Mutations in a nanobody designed against a Deferribacter protein

The target is the gamma-glutamylcyclotransferase AIG2-like domain-containing protein from Deferribacter, possibly a single domain of it.

Target sequence: MYEYFFFYGTLRFGCPVSSIILKTAKYITTITLHGNLYLTEDKYPVFVPGSSGTVVGDIFEVPSNLITQLDDYEDINSQYSPYKRVKMIKNNITFWVYAANENFIKQLNKSKKIPSGDWIKFIKKHRHKLVEK

Starting nanobody, numbered sequentially: QVQLVESGGGSVQAGGSLRLSCAASGYTGSIAYYAWFRQAPGKGDERVAVIIRVVGYKNYADSVKGRFTISQDNAKNTVYLQMNSLKPEDTALYYCASGPKGWWLVSYRNWGQGTQVTVSS

Co-folded model of the target and the binder:
């Protein structure tokens, strides 16, 4: 059994961590969703869906037996997590997304918005700021 | 916040073995990977092993491949370094580190204080 996922951050196609964690998954295509990306203190992005803005991400076909490990990686069951896993539809594809939960939205810091909505573009421009020594 | 505490260091003759432990506490769900580093006298830091917590992927420095094994017990929030066939050049302060999810496996937010390993010839 397989499920579709939209990944917009550290699990995007081409990330070193993506090739390890998603080894058994299949990249399908890159699409956009409406909304914005925000940078956390730990230097990873959180997607806030909306009616405007553009977020770039990858659709993967993911084996269902990987979903528990993905939920663990995204830490969705912790009171400290910024994420919840929700279903969305675009281009006749239904897929899961790790999107901002209510607590993250209530405490949203607009100055942490990633203007391009494209995590890969952002890290190419800001690599020196994202790597802590 | 995550705290890391090492144990298991000591003195051993060349050819011997030691097992290091690193206990994590605090917000351990935020940990995407653990690493073991060492610092020998007069040398810079060397990452000897890394593990990606959720999938168990492991990688080692060439200097320790086949001799050292990283492992984890996620129920105890503990990571281990099994060191076999120890050599005098393995003498160093060994310390663990952890990091949150990221684009690359080189950004560490939390560091232990270290445990000394001394290998005599």
């Amino acid at each position: 059994m397989y499920e579709y996922f939209f990944f917009y951050g550290t699990l995007r196609f081409g990330c070193p961590v993506s090739s390890i964690i998603l080894k058994t998954a299949k990249y399908i295509t890159t699409i956009t969703l409406h909304g914005n990306l925000y940078l956390t203190e730990d230097k990873y992005p959180v997607f806030v869906p909306g009616s405007s803005g553009t977020v770039v991400g990858d659709i993967f076909e993911v084996p269902s037996n990987l979903i528990t490990q993905l939920d663990d990686y995204e830490d969705i069951n912790s009171q400290y997590s910024p994420y919840k896993r929700v279903k969305m539809i675009k281009n006749n594809i239904t897929f899961w997304v790790y999107a901002a939960n209510e607590n993250f939205i209530k405490q949203l810091n607009k100055s942490k918005k990633i203007p391009s909505g494209d995590w890969i573009k952002f890290i190419k421009k800001h690599r020196h700021k994202l790597v802590e020594k | 916040q995550v705290q890391l505490v090492e144990s298991g260091g000591g003195s051993v003759q060349a050819g011997g073995s030691l097992r290091l432990s690193c206990a994590a506490s605090g917000y351990t769900g935020s940990i995407a990977y653990y690493a073991w580093f060492r610092q020998a006298p007069g040398k810079g830091d060397e990452r000897v092993a890394v593990i990606i917590r959720v999938v168990g992927y492991k990688n080692y420095a060439d200097s320790v491949k086949g001799r050292f094994t990283i492992s984890q017990d996620n129920a105890k929030n503990t990571v281990y370094l099994q060191m076999n066939s120890l050599k005098p050049e393995d003498t160093a302060l060994y310390y663990c580190a952890s990091g949150p999810k990221g684009w690359w496996l080189v950004s560490y937010r939390n560091w232990g204080q270290g445990t000394q390993v001394t290998v005599s010839s």

All structures are computed, and effects on binding are inferred from those models rather than measured.

1. The first design mutates the nanobody from Y to L at position 27 in CDR1 and from P to L at position 100 in CDR3. Y27 hydrogen-bonds to target D75 and lies against D75 and Y80, while P100 rests on target D42. The pair is predicted to destabilize the complex strongly, and no reliable binding mode emerges. Leucine has neither tyrosine's hydroxyl nor proline's backbone rigidity, so either loss could be responsible.

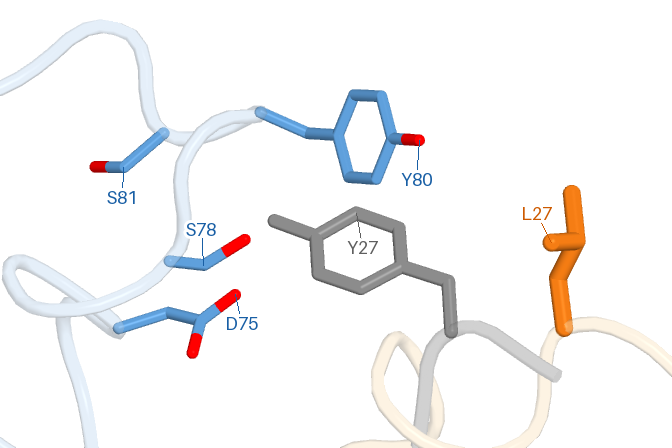
Y to L at position 27 near target D75, S78, Y80 and S81, with the old side chain gray, the new one orange and the target blue. Each close-up shows one of several predicted models, with close polar atoms joined by dashes; the text follows the consensus of the predictions, so the two can differ.

2. Two CDR3 mutations come next, W to D at position 104 and V to E at position 106. W104 lies against target L130 and V131, and V106 grazes target E132. Together they are predicted to stabilize the complex, and both are kept. D104 forms a salt bridge with target R127, while E106 only brushes V131. Binder W103 also gains contact with R127 and a backbone hydrogen bond to target V17, although binder K101 loses its hydrogen bond to target Y83. Acidic residues may suit this basic stretch of the target, but the two mutations' contributions cannot be separated.

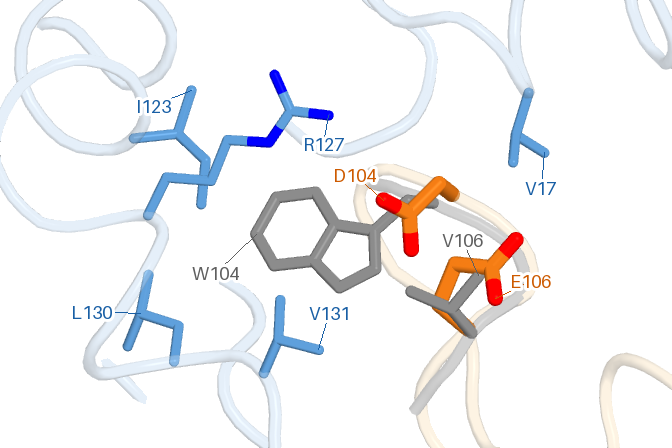
W to D at position 104 and V to E at position 106, with target R127, L130 and V131.

3. G to V at position 102 replaces a CDR3 residue lying at the edge of contact with target T10, V17 and Y73. Relative to design 2, the best design so far, the predicted destabilization is large. V102 makes only faint contacts, with target T10, D42, K43 and W119. A branched side chain probably fits this part of the loop poorly.

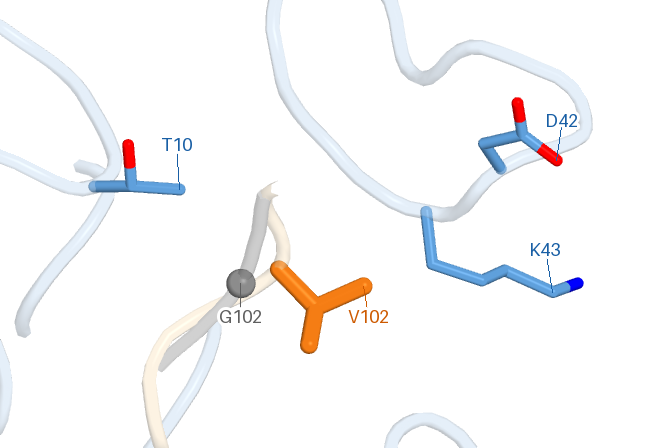
G to V at position 102, with target T10, D42 and K43.

4. In CDR2, R to F at position 53 replaces the salt-bridge partner of target D72. This is predicted to destabilize the complex. F53 finds no lasting contact, and binder Y27 no longer rests on target D75. An uncharged ring cannot pair with a carboxylate, which likely explains the result despite new contacts elsewhere.

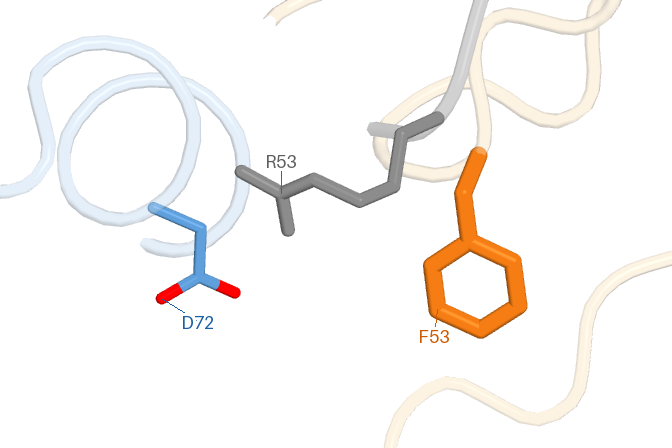
R to F at position 53, with target D72.

5. This design combines G to K at position 29, A to G at position 32 and D to Y at position 104. In CDR1, G29 and A32 graze target D75 and Y73 respectively, while D104 pairs with target R127. The combination is predicted to be strongly destabilizing. The nanobody shifts, Y104 settles on target V131, K29 still only grazes D75, and G32 has no stable contact. Binder Y27 loses its hold on D75, and binder I52 leaves target I20. The lost salt bridge may contribute, but the altered CDR1 could also cause the shift.

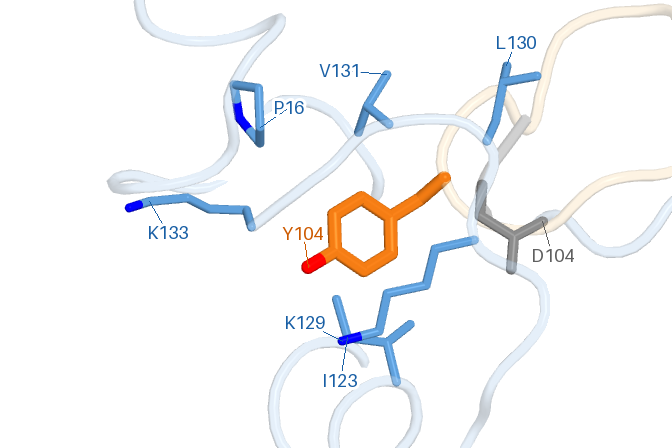
D to Y at position 104 in superimposed models, with target P16, I123, L130 and V131.

6. Here the mutations are A to S at position 32, Y to R at position 57 and K to G at position 101. A32 lightly meets target Y73, and Y57 in CDR2 covers target I20. K101 lies against target Y44 and Y73, hydrogen-bonds to the Y73 backbone and forms a salt bridge with target E74. The model predicts a severely destabilized complex and cannot place the nanobody with confidence. Removing the lysine, which suits both the aromatic rings and the acid, is a plausible cause, though not an isolated one.

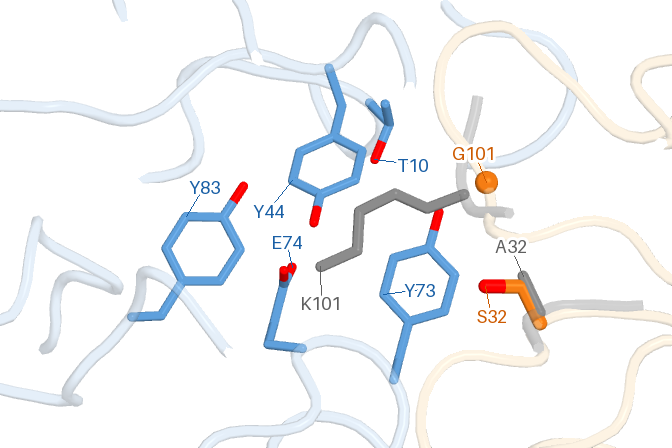
K to G at position 101 and A to S at position 32 in superimposed models, with target Y44, Y73, E74 and Y83.

7. G to K at position 29, beside target D75, is now paired with K to G at position 101, the residue held by target Y44, Y73 and E74. Strong destabilization is again predicted, with no dependable placement. Designs 6 and 7 share the loss of K101, which points to that lysine, but K29 also appears in design 5 and may add to the effect.

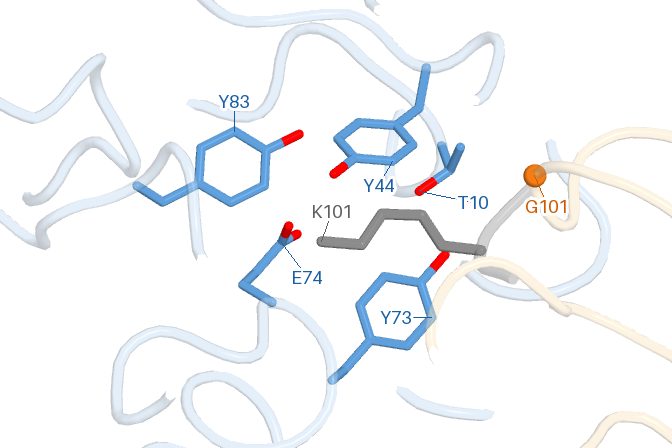
K to G at position 101, with target Y44, Y73, E74 and Y83.

8. Two aromatic residues are replaced, by Y to S at position 27 and W to L at position 103. Y27 contacts target D75, S78 and Y80. W103 lies against target G14, C15, P16, I123 and R127, and its backbone bonds to V17. The complex is predicted to be far less stable. The nanobody moves, leaving L103 on target L130 and V131 and S27 just within reach of target D42. The smaller side chains probably cannot fill the sites that the rings occupied.

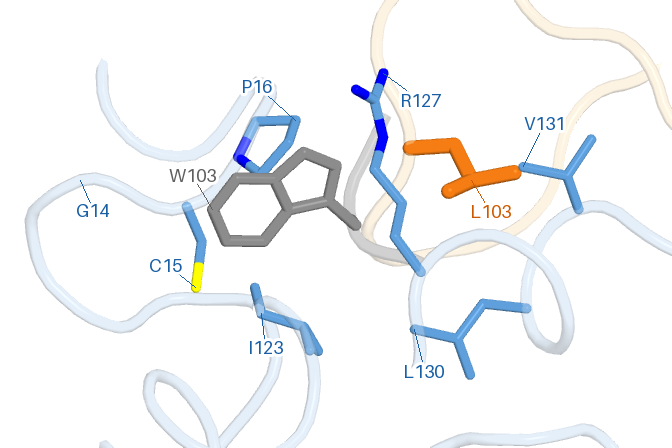
W to L at position 103, with target C15, P16, I123, R127, L130 and V131.

9. G to S at position 102 returns to the residue near target T10, V17 and Y73. This mutation is predicted to stabilize the complex relative to design 2 and is carried forward. S102 keeps the same light contacts, while binder K101 gains packing against target Y83 and framework W111 against target K133. Serine may steady the loop while remaining small enough to fit where valine seemingly does not.

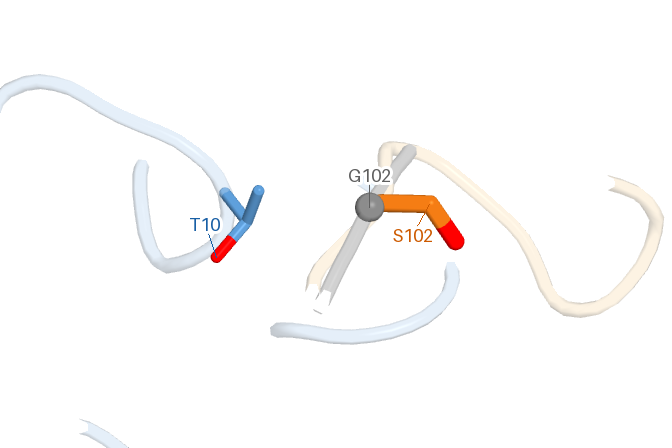
G to S at position 102, with target T10.

10. The next design carries I to V at position 52, G to N at position 56 and R to N at position 109. In CDR2, I52 rests on target I20 and I21, and G56 has no consistent contact. R109 in CDR3 forms a salt bridge with target D42. The prediction is a more stable complex than design 9, making this the best design so far, with all three mutations retained. V52 preserves the hydrophobic contacts, N56 remains without a partner, and N109 hydrogen-bonds to D42. Binder W103 gains target K124, and binder L105 moves from target V17 to I20. The gain may reflect a better seated CDR3, but no single mutation can be credited.

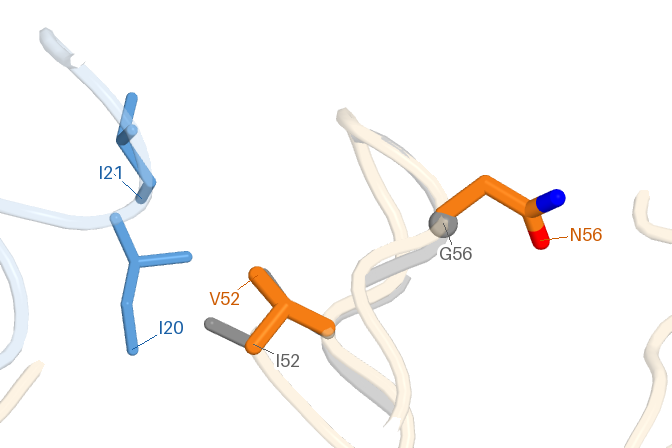
I to V at position 52 and G to N at position 56, with target I20 and I21.

11. In CDR3, L to Y at position 105 and S to L at position 107 alter one residue lying on target I20 and another skimming target L130. The two are predicted to destabilize the complex. Y105 stays on I20 and L107 reaches target K43 and V131, but binder W103 loses target W119 and K124. The added bulk may buy peripheral contact at the expense of the tryptophan's fit.

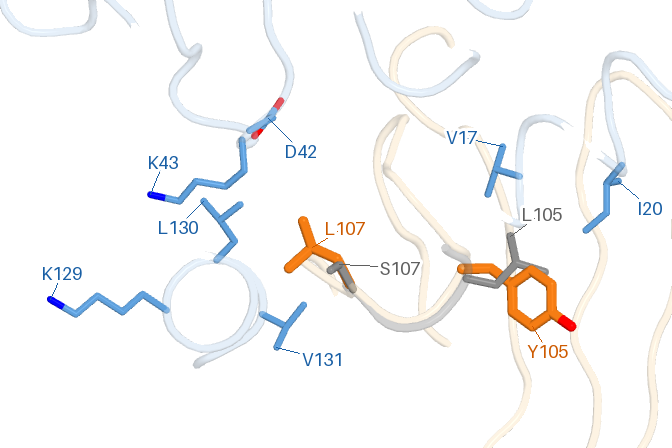
L to Y at position 105 and S to L at position 107, with target I20, K43, L130 and V131.

12. This design introduces D to E at position 104, Y to F at position 108 and N to R at position 109. D104 now rests on target P16, Y108 grazes target L130, and N109 hydrogen-bonds to target D42. Predicted stability falls. E104 and R109 form salt bridges with target R127 and D42, while F108 has no persistent contact. Binder W103, however, loses target W119, K124 and the backbone bond to V17. The extra ion pairs apparently do not compensate.

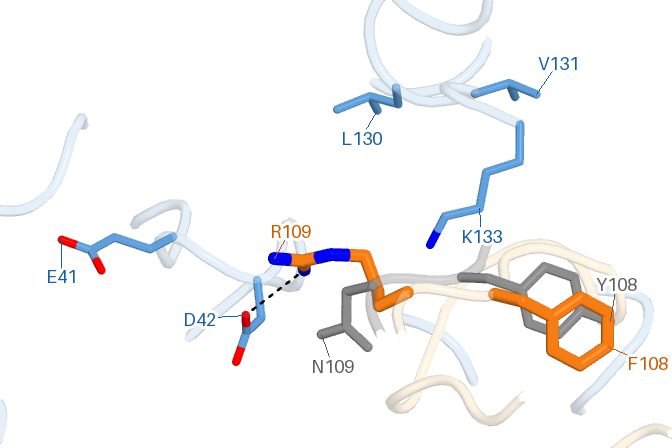
N to R at position 109 and Y to F at position 108, with target D42, L130 and V131.

13. G to T at position 29 adds a hydroxyl to a residue just touching target D75. Predicted stability is essentially unchanged, and design 10 remains the best design so far. T29 hydrogen-bonds to D75, while binder W103 loses target K124. The two effects may cancel, or the new bond may offer little over hydration.

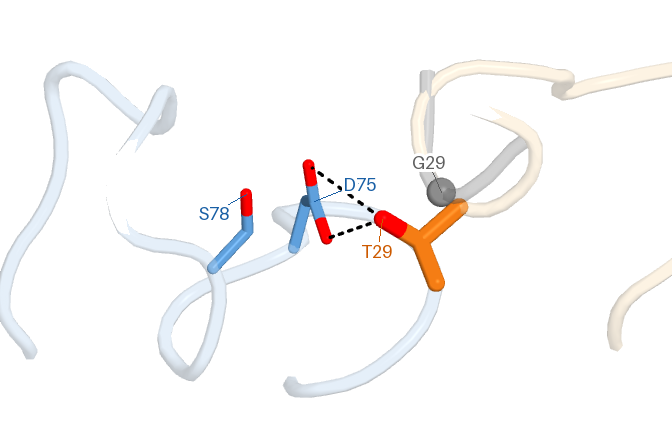
G to T at position 29, with target D75 and S78.

14. R to K at position 53 and Y to D at position 57 accompany Y to F at position 108. The original residues pair with target D72, cover target I20 and graze target L130, respectively. The set is predicted to destabilize the complex greatly. D57 stays against I20 and forms a salt bridge with target K23, but K53 and F108 hold no contact, and binder W103 loses target W119, I120 and K124. As in design 4, the D72 pairing disappears, suggesting that arginine's reach and shape matter beyond its charge, although the other mutations may share the cost.

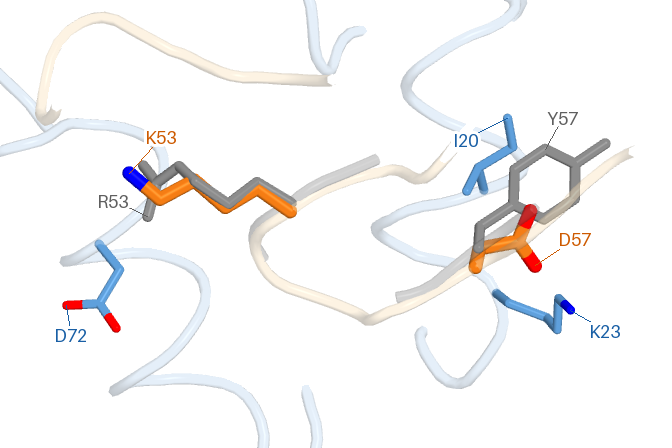
Y to D at position 57 and R to K at position 53, with target I20, K23 and D72.

15. S to N at position 102 enlarges the side chain near target T10, V17 and Y73. The model predicts destabilization. N102 makes the same faint contacts, but binder W103 loses target I120 and K124, and binder L105 returns from target I20 to V17. With the valine result, this suggests that the site has room for little more than serine.

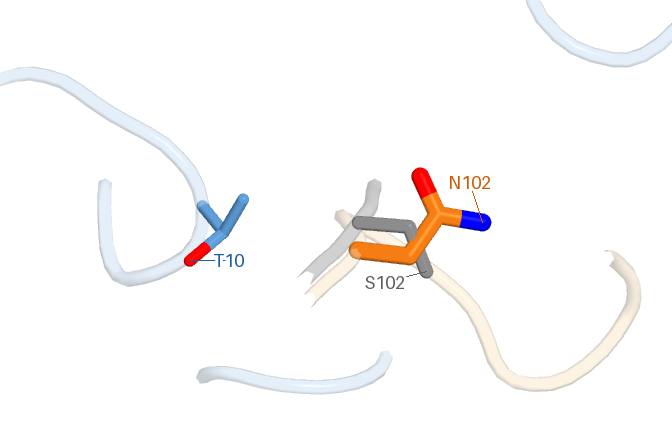
S to N at position 102, with target T10.

Design 10 is the best overall, with a confidently modelled interface and a complex predicted to be far more stable than the starting one. It differs from the start by V52, N56, S102, D104, E106 and N109.

Final nanobody: QVQLVESGGGSVQAGGSLRLSCAASGYTGSIAYYAWFRQAPGKGDERVAVIVRVVNYKNYADSVKGRFTISQDNAKNTVYLQMNSLKPEDTALYYCASGPKSWDLESYNNWGQGTQVTVSS

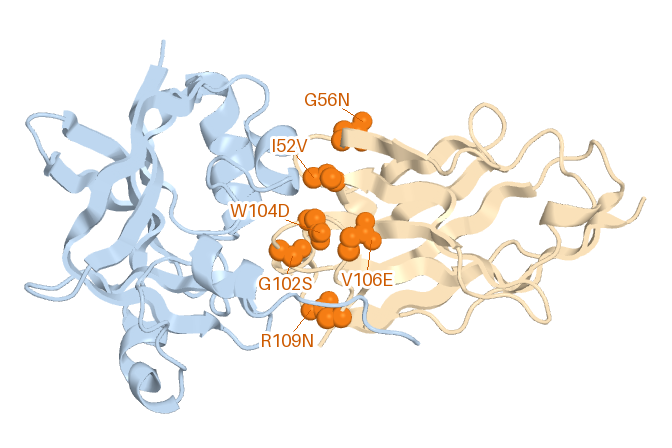
The final complex, with the target pale blue, the nanobody pale orange and the mutated side chains as orange spheres.

Against this target, the predictions favor a tryptophan at binder position 103, seated among target C15, P16, W119, I120, I123 and K124 and bonded through its backbone to V17. They favor a lysine at 101 against target Y44, Y73 and E74, an arginine at 53 for target D72, and a tyrosine at 27 for target D75 and Y80. Of these four, only position 53 is tested alone. Nonpolar contacts from binder V52, V55, Y57 and L105 cover target I20 and I21, while V54 lies on target D72 and Y73.

Around this core, the models prefer a small serine at binder position 102 and, as parts of combined mutations, acidic residues at 104 and 106 and an asparagine at 109 facing target D42. They disfavor larger side chains at 102, removal of the anchoring rings or charges, and added contacts or salt bridges that come with a looser fit of W103.